# Mutating a minibinder against a Bacillaceae toxin

The target is a toxin from Bacillaceae, possibly a single domain of it: MASKEQVESKLAIIKSCISRGSDYFTFLSNRPDNRQTLHDLGFKLWDAKQIILQLDVSDYYEGPEPNESPNVPAAFANSEMWMFGKEVEGLVTFEVYIKFSFIETAEGPVTCCVSFHKAKEKIVYPFK

The starting binder is: SEEEAREIAKEMYSEVLKLLNERAAQGIKAPAKLKRIFLLLADFLEDDEEVVLDLFDGDDDDR

Computed backbone of the complex, before any changes:
């Protein structure tokens, strides 16, 4: 479980990556759960980015966690996973599970929003 | 056609993966753009039965 300061640092990196442009921030919009959630909310990618830019320490759920995916390429083997939740209002309102991977590159860490989907269980927020 | 586009994406996926693996074997970090290209290809192909890729699904992604 991370400290508040660690969460703040990671959120700053995520938001910096969004600001630096598409080479530094990736959103996996074709994953079925992500696509369904964007559709249900009536969200384009821009809308999801605005939610991400609003995240703070109180939205933190869990991480860092190692990437334990069974077929991960060596280039992604050391990525860290960080998880958040937030009640999001669009065409409907529900709690969204938000998961990021921090990925090492020659230009430093970049971030990928791996999950942005309706929460399947109530999320617990350690710093709320 | 849609099938032709997916076959091209599979070929590109394989080539980019090879490049990423070659750099990793040499201890050289890949550029952000190359890793992003791979992620986008994987995302495009995620629902393809012939390509199963689980880059970021850990054991708690079912929240």

All structures and binding outcomes here are predicted, and none has been measured.

## K35E+L55I

Here's what K35E+L55I does to this binder: predicted affinity stays about level with the parent sequence, meaning the best design so far. Binder K35 hydrogen-bonds to the backbone of target A75 and E104 and packs against A75, F76 and I103. E35 gives up those bonds and rests against target I103 and T105, while I55 still touches target P73. New bonds from binder N21 to the target's A74 and A75 backbone may offset the loss. Neither mutation is kept.

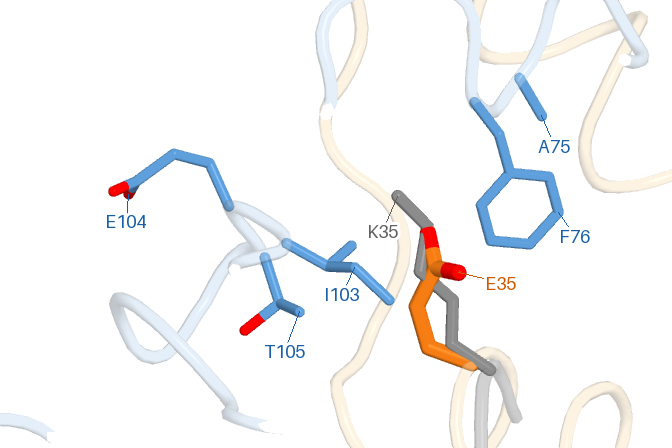
K35E beside target A75, F76, I103, E104 and T105, with the old side chain gray, the new one orange and target residues blue. In every panel, a dashed line is a polar contact in that particular model; the text counts only contacts that most of the models share.

## F56A+R63K

Flagging F56A+R63K: its predicted binding is probably indistinguishable from the parent's. F56 lies across target L28, M81, S101, I103 and V114, whereas alanine reaches only V114. K63 preserves the salt bridge to target E121. The contacts don't explain why removing the ring costs so little, and the parent stays.

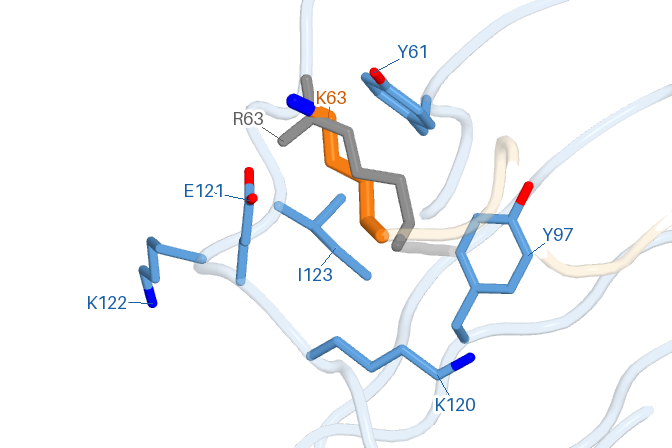
R63K with target Y61, Y97, K120 and E121.

## A32K+R63D

My guess from the prediction is that A32K+R63D weakens binding, so it is dropped. The variant cannot be placed reliably on the target, leaving no new contacts to read. Lysine may crowd the spot where A32 meets target Y24 and T105, or aspartate may repel target E121, the partner of R63.

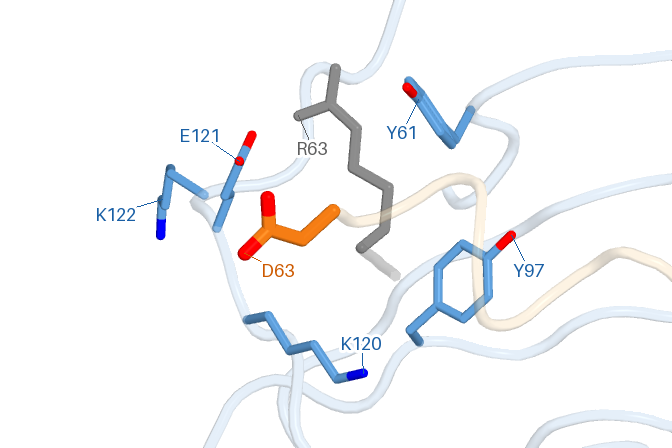
R63D laid onto the parent's pose, near target Y61, Y97, K120 and E121.

## K35V

What K35V produces is tighter predicted binding, and this variant becomes the parent sequence. Valine loses lysine's hydrogen bonds to the target backbone and sits against target I103 and T105. Glutamate touches the same pair without a gain, though alongside L55I, which suggests that this patch prefers a compact, nonpolar side chain to a charged one.

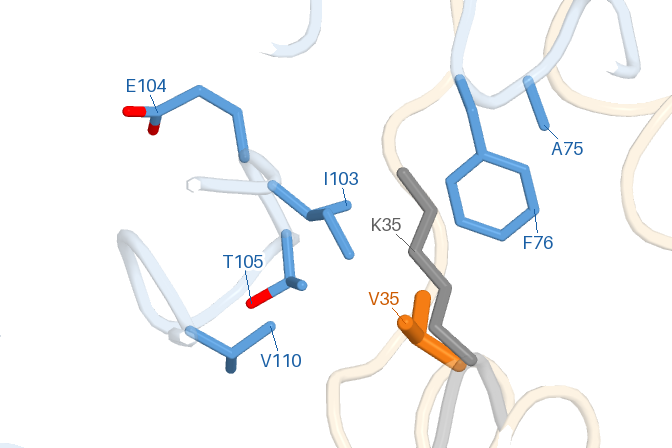
K35V among target A75, F76, I103, E104 and T105.

## L40A+D62E

Outcome of L40A+D62E: the modelled complex is about as stable as before, and the parent stays. Binder L40 only grazes target T26, and alanine makes no lasting contact. Either acid at binder position 62 just brushes target K120, so there is probably little to lose at either site.

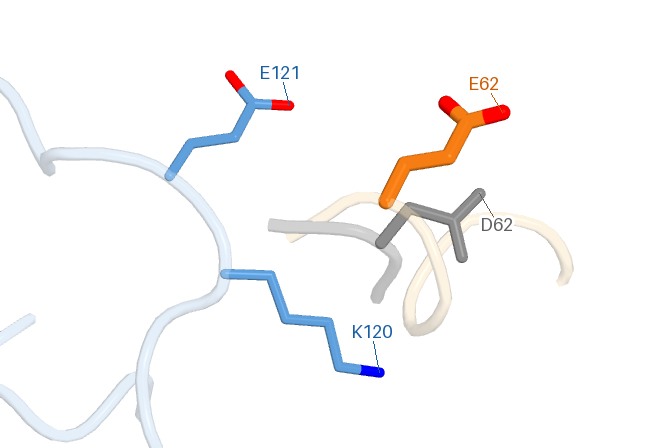
D62E near target K120 and E121.

## F56M

Set against the parent sequence, F56M shows comparable predicted binding and is not kept. In the parent, this helix 3 ring contacts target M81, S101, I103 and V114. Methionine retains V114 and reaches target L28, so a flexible hydrophobic chain seems an adequate substitute.

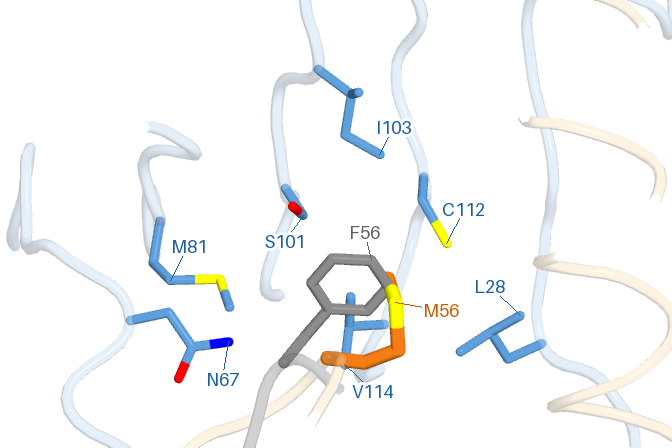
F56M with target L28, M81, S101, I103 and V114.

## A32V+R36S

Here's what A32V+R36S does: it raises predicted affinity, and both helix 2 mutations enter the parent sequence. V32 keeps alanine's contacts with target Y24 and T105 and its backbone hydrogen bond to E107, and adds packing against D23 and E107. S36 still touches target D23 but loses arginine's hydrogen bonds to S22, F25 and T26. Further away, binder D43 gains a bond to target S29. Fuller packing by valine is a plausible cause, but this variant doesn't separate the two mutations.

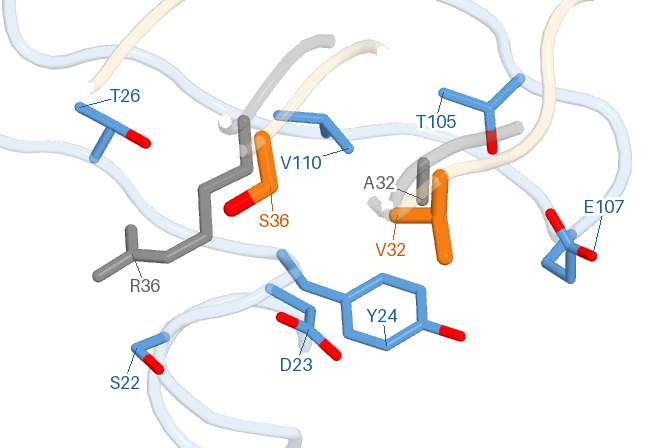
A32V+R36S beside target S22, D23, Y24, T26, T105 and E107.

## S36K+L53H

Flagging S36K+L53H: probably no different from the parent in predicted affinity, and not carried forward. K36 restores the hydrogen bonds to target T26 and the S22 and F25 backbone, while H53 skims target S69 and P70 where leucine has no stable contact. The restored bonds may only repay the cost of taking those polar groups out of water.

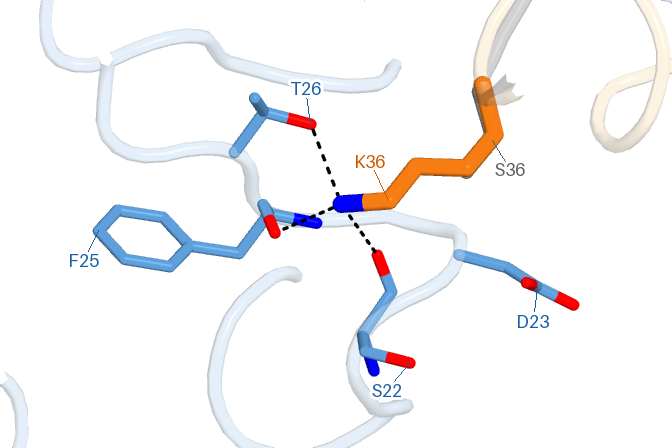
S36K with target S22, D23, F25 and T26.

## F38W+F44P

My reading of the prediction is that F38W+F44P weakens binding severely, so the parent stands. W38 keeps phenylalanine's contact with target F76 and adds P73, and binder position 44 hardly meets target N30 either way. Nearby, binder D43 loses a bond to target S29, and binder E46 comes away from target N30 and R31. Proline lacks the amide hydrogen a helix uses and may distort the end of helix 2, although tryptophan's bulk could also contribute.

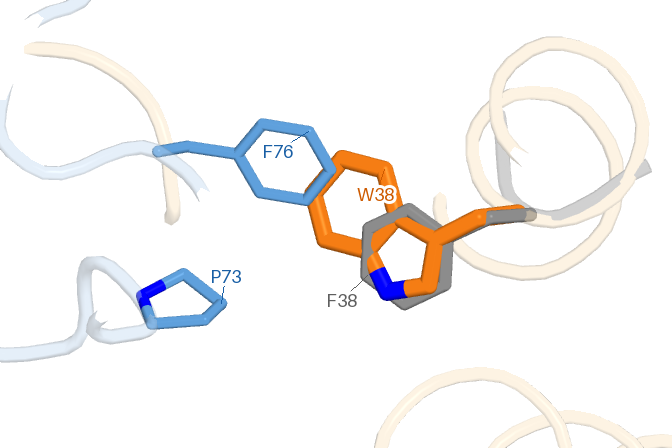
F38W against target P73 and F76.

## V35I+L39A

What V35I+L39A produces is much weaker predicted binding, and it is discarded. I35 holds target T105 but loses I103, while A39 still touches target T26, as leucine does. Shrinking L39 may leave a gap, or isoleucine may fit poorly where valine sits; the pair can't tell us which.

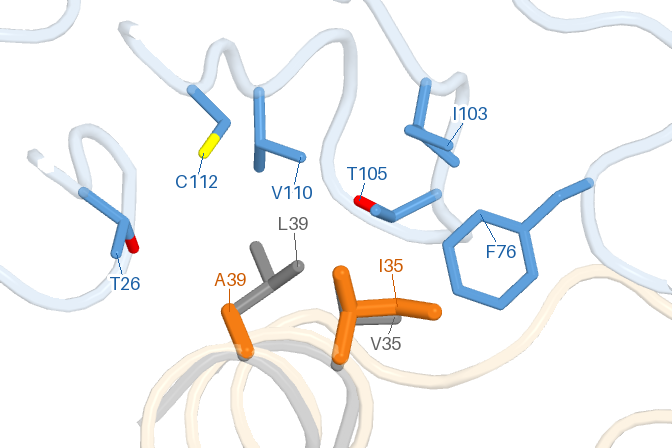
V35I+L39A with target T26, F76, I103 and T105.

## L55V

Outcome of L55V: predicted stability of the complex is essentially unchanged, so leucine stays. Valine keeps the backbone hydrogen bond to target N67 and the packing against P73, and also touches F76. The smaller aliphatic side chain apparently does the same job.

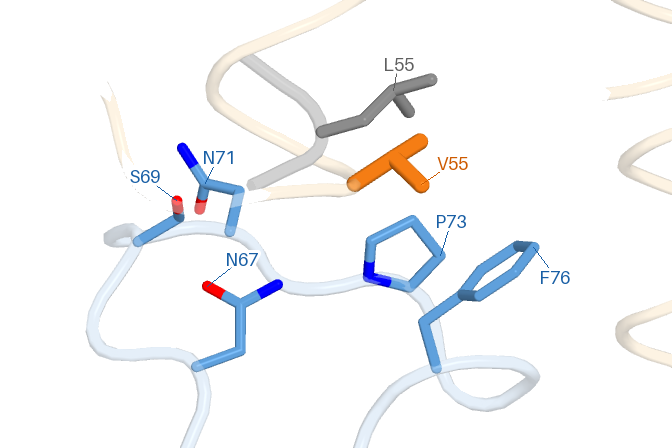
L55V near target N67, P73 and F76.

## F56V

Compared with the parent sequence, F56V is predicted to bind about equally well and is not adopted. Valine retains target V114 and picks up R31, while giving up L28, M81, S101 and C112. Taken with alanine and methionine, this suggests that the ring matters less than its broad footprint implies.

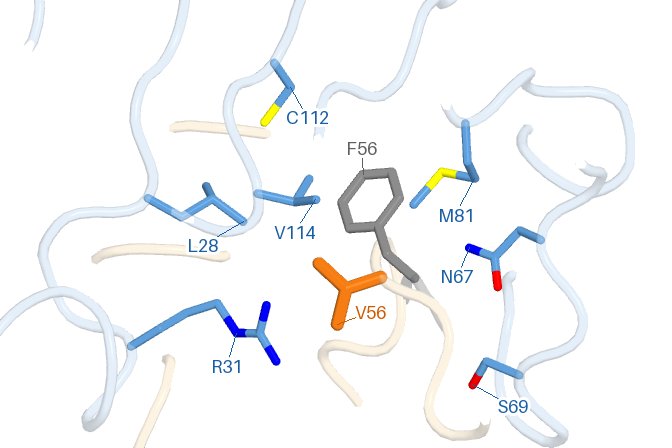
F56V with target L28, R31, M81, C112 and V114.

## V52H

Here's what V52H does: it leaves predicted affinity about where it is, and the parent stays. Neither side chain makes a sustained contact with the target from this helix 3 position, which probably explains the tolerance.

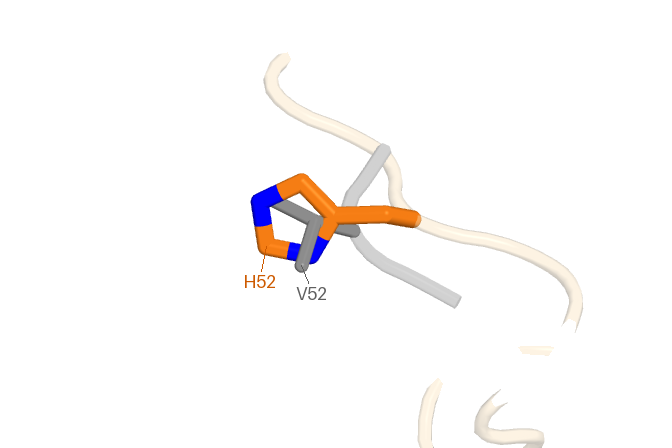
V52H, with no target residue close enough to draw.

## R63V

Flagging R63V: probably level with the parent in predicted binding, and not retained. Valine at the binder's C-terminus loses the salt bridge to target E121 and the hydrogen bond to Y61. It still lies against target Y61 and Y97 and pairs with the K120 backbone, so the positive charge looks dispensable.

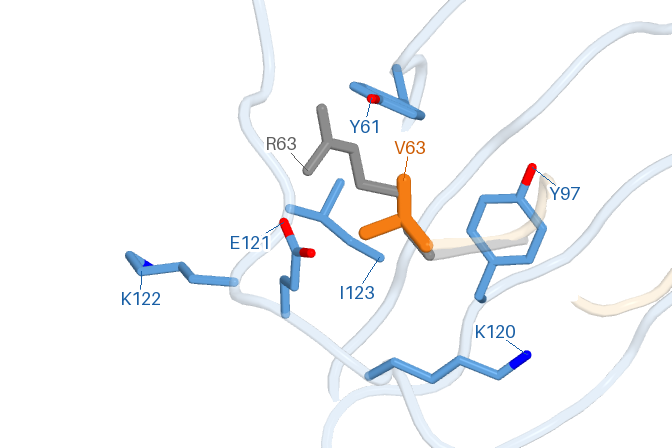
R63V beside target Y61, Y97, K120 and E121.

## D57Q+R63N

My guess from the model is that D57Q+R63N leaves binding much the same, so neither tail mutation is kept. Q57 exchanges aspartate's bonds with target R31 and E68 for packing against E68 and a backbone bond to K99. N63 loses the salt bridge but hydrogen-bonds to the backbone of target K120 and E121. The tail seems able to settle into several comparable arrangements.

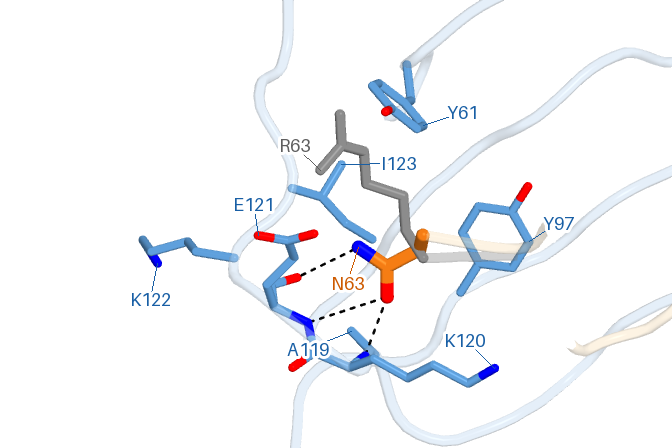
R63N with target Y61, Y97, A119, K120 and E121.

## V52I+D54P

What V52I+D54P produces is practically unaltered predicted binding, and the parent stays. I52 reaches target R31, which valine does not, and the backbone bond at binder position 54 moves from target S69 to N67. Proline is tolerated here, perhaps because this stretch near the tail depends little on regular helical geometry.

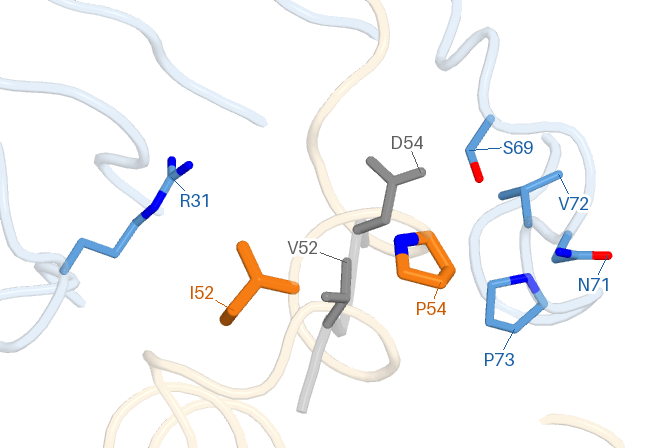
V52I+D54P near target R31, S69, N71 and P73, with the old binder laid onto the new pose.

## A24G+V35R

Outcome of A24G+V35R: the modelled complex is strongly destabilized, and both mutations are dropped. G24 largely loses alanine's contact with target A75, and glycine may also loosen helix 1. R35 keeps target I103 and T105 and recovers the bonds to the A75 and E104 backbone seen with lysine. The result fits a preference for valine over a long, charged chain, but glycine could share or carry the blame.

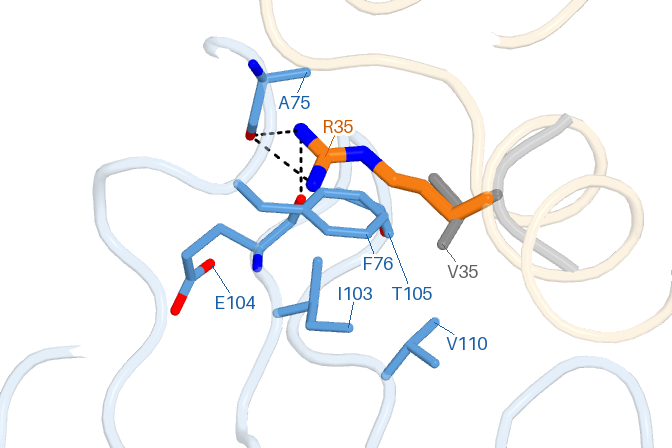
V35R among target A75, F76, I103, E104 and T105.

## D54V

Set against the parent sequence, D54V is indistinguishable in predicted binding and is left behind. Valine keeps the hydrogen bond to target S69 and adds packing against S69 and N71. That bond comes from the binder's backbone, which may be why the side chain matters little.

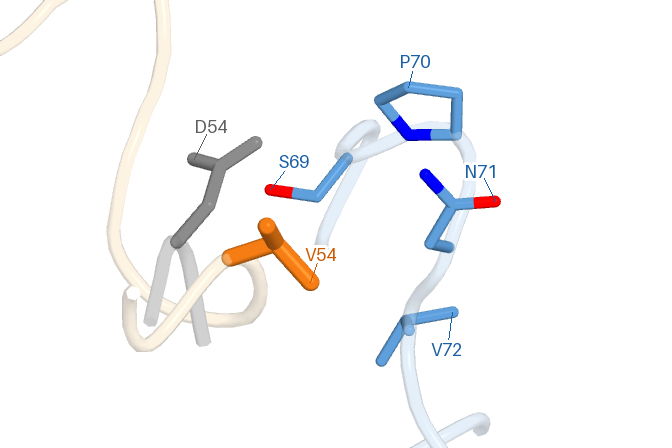
D54V beside target S69, P70, N71 and V72.

## L40K+E46A

Here's what L40K+E46A does: it increases predicted affinity, and both mutations are kept. Where L40 has no lasting contact, K40 hydrogen-bonds to target T26 and the S22 backbone. A46 packs against target N30 and R31, as glutamate does. Around them, binder S36 bonds to target D23, the binder's F44 backbone bonds to target N30, and binder E49 replaces D59 as a salt-bridge partner of target R31. Lysine's reach may suit this polar edge, and alanine may let helix 2 seat better, but neither is tested alone.

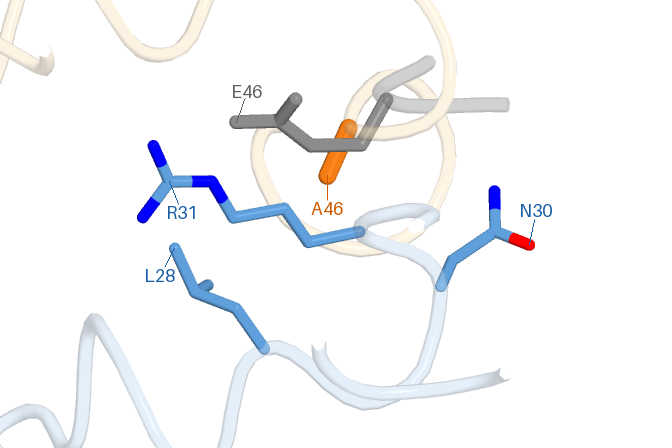
E46A with target L28, N30 and R31.

## The resulting binder

The best design overall is A32V+K35V+R36S+L40K+E46A, which is predicted to bind far better than the starting binder, with a confidently modelled interface.

Its sequence is: SEEEAREIAKEMYSEVLKLLNERAAQGIKAPVKLVSIFLKLADFLADDEEVVLDLFDGDDDDR

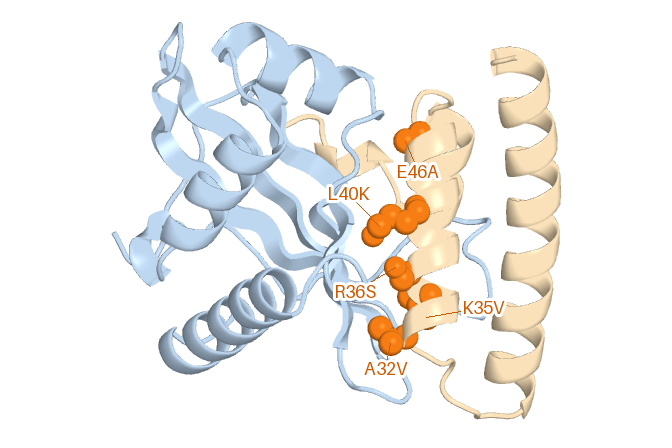
The whole final complex, with the target pale blue, the binder pale orange and side chains that differ from the start as orange spheres.

## What this target wants from a binder

The predictions favor a well-fitted helix 2, where every retained mutation lies. The clearest preference is for compact, nonpolar valine at binder position 35, against target I103 and T105. They also favor two pairs: V32 against target Y24 and T105 with a small, polar S36 by target D23, and K40 donating hydrogen bonds to target S22 and T26 with a small A46 by target N30 and R31.

Binder F38 on target F76, L39 on target T26 and D43 along the target's L28 to N30 loop complete this face, though their individual contributions are untested. Helix 3 and the tail are more forgiving: binder positions 55 and 56 accept smaller hydrophobic residues, and 54 and 63 do without their charges.

The predictions argue against a charge at binder position 35, even when it adds hydrogen bonds. They also disfavor A32K+R63D and, more strongly, F38W+F44P, V35I+L39A and A24G+V35R. Since these come in pairs, the cautious reading is to avoid helix breakers at binder positions 24 and 44, a shortened side chain at 39, extra bulk at 35 or 38, lysine at 32, and an acid at 63 facing target E121.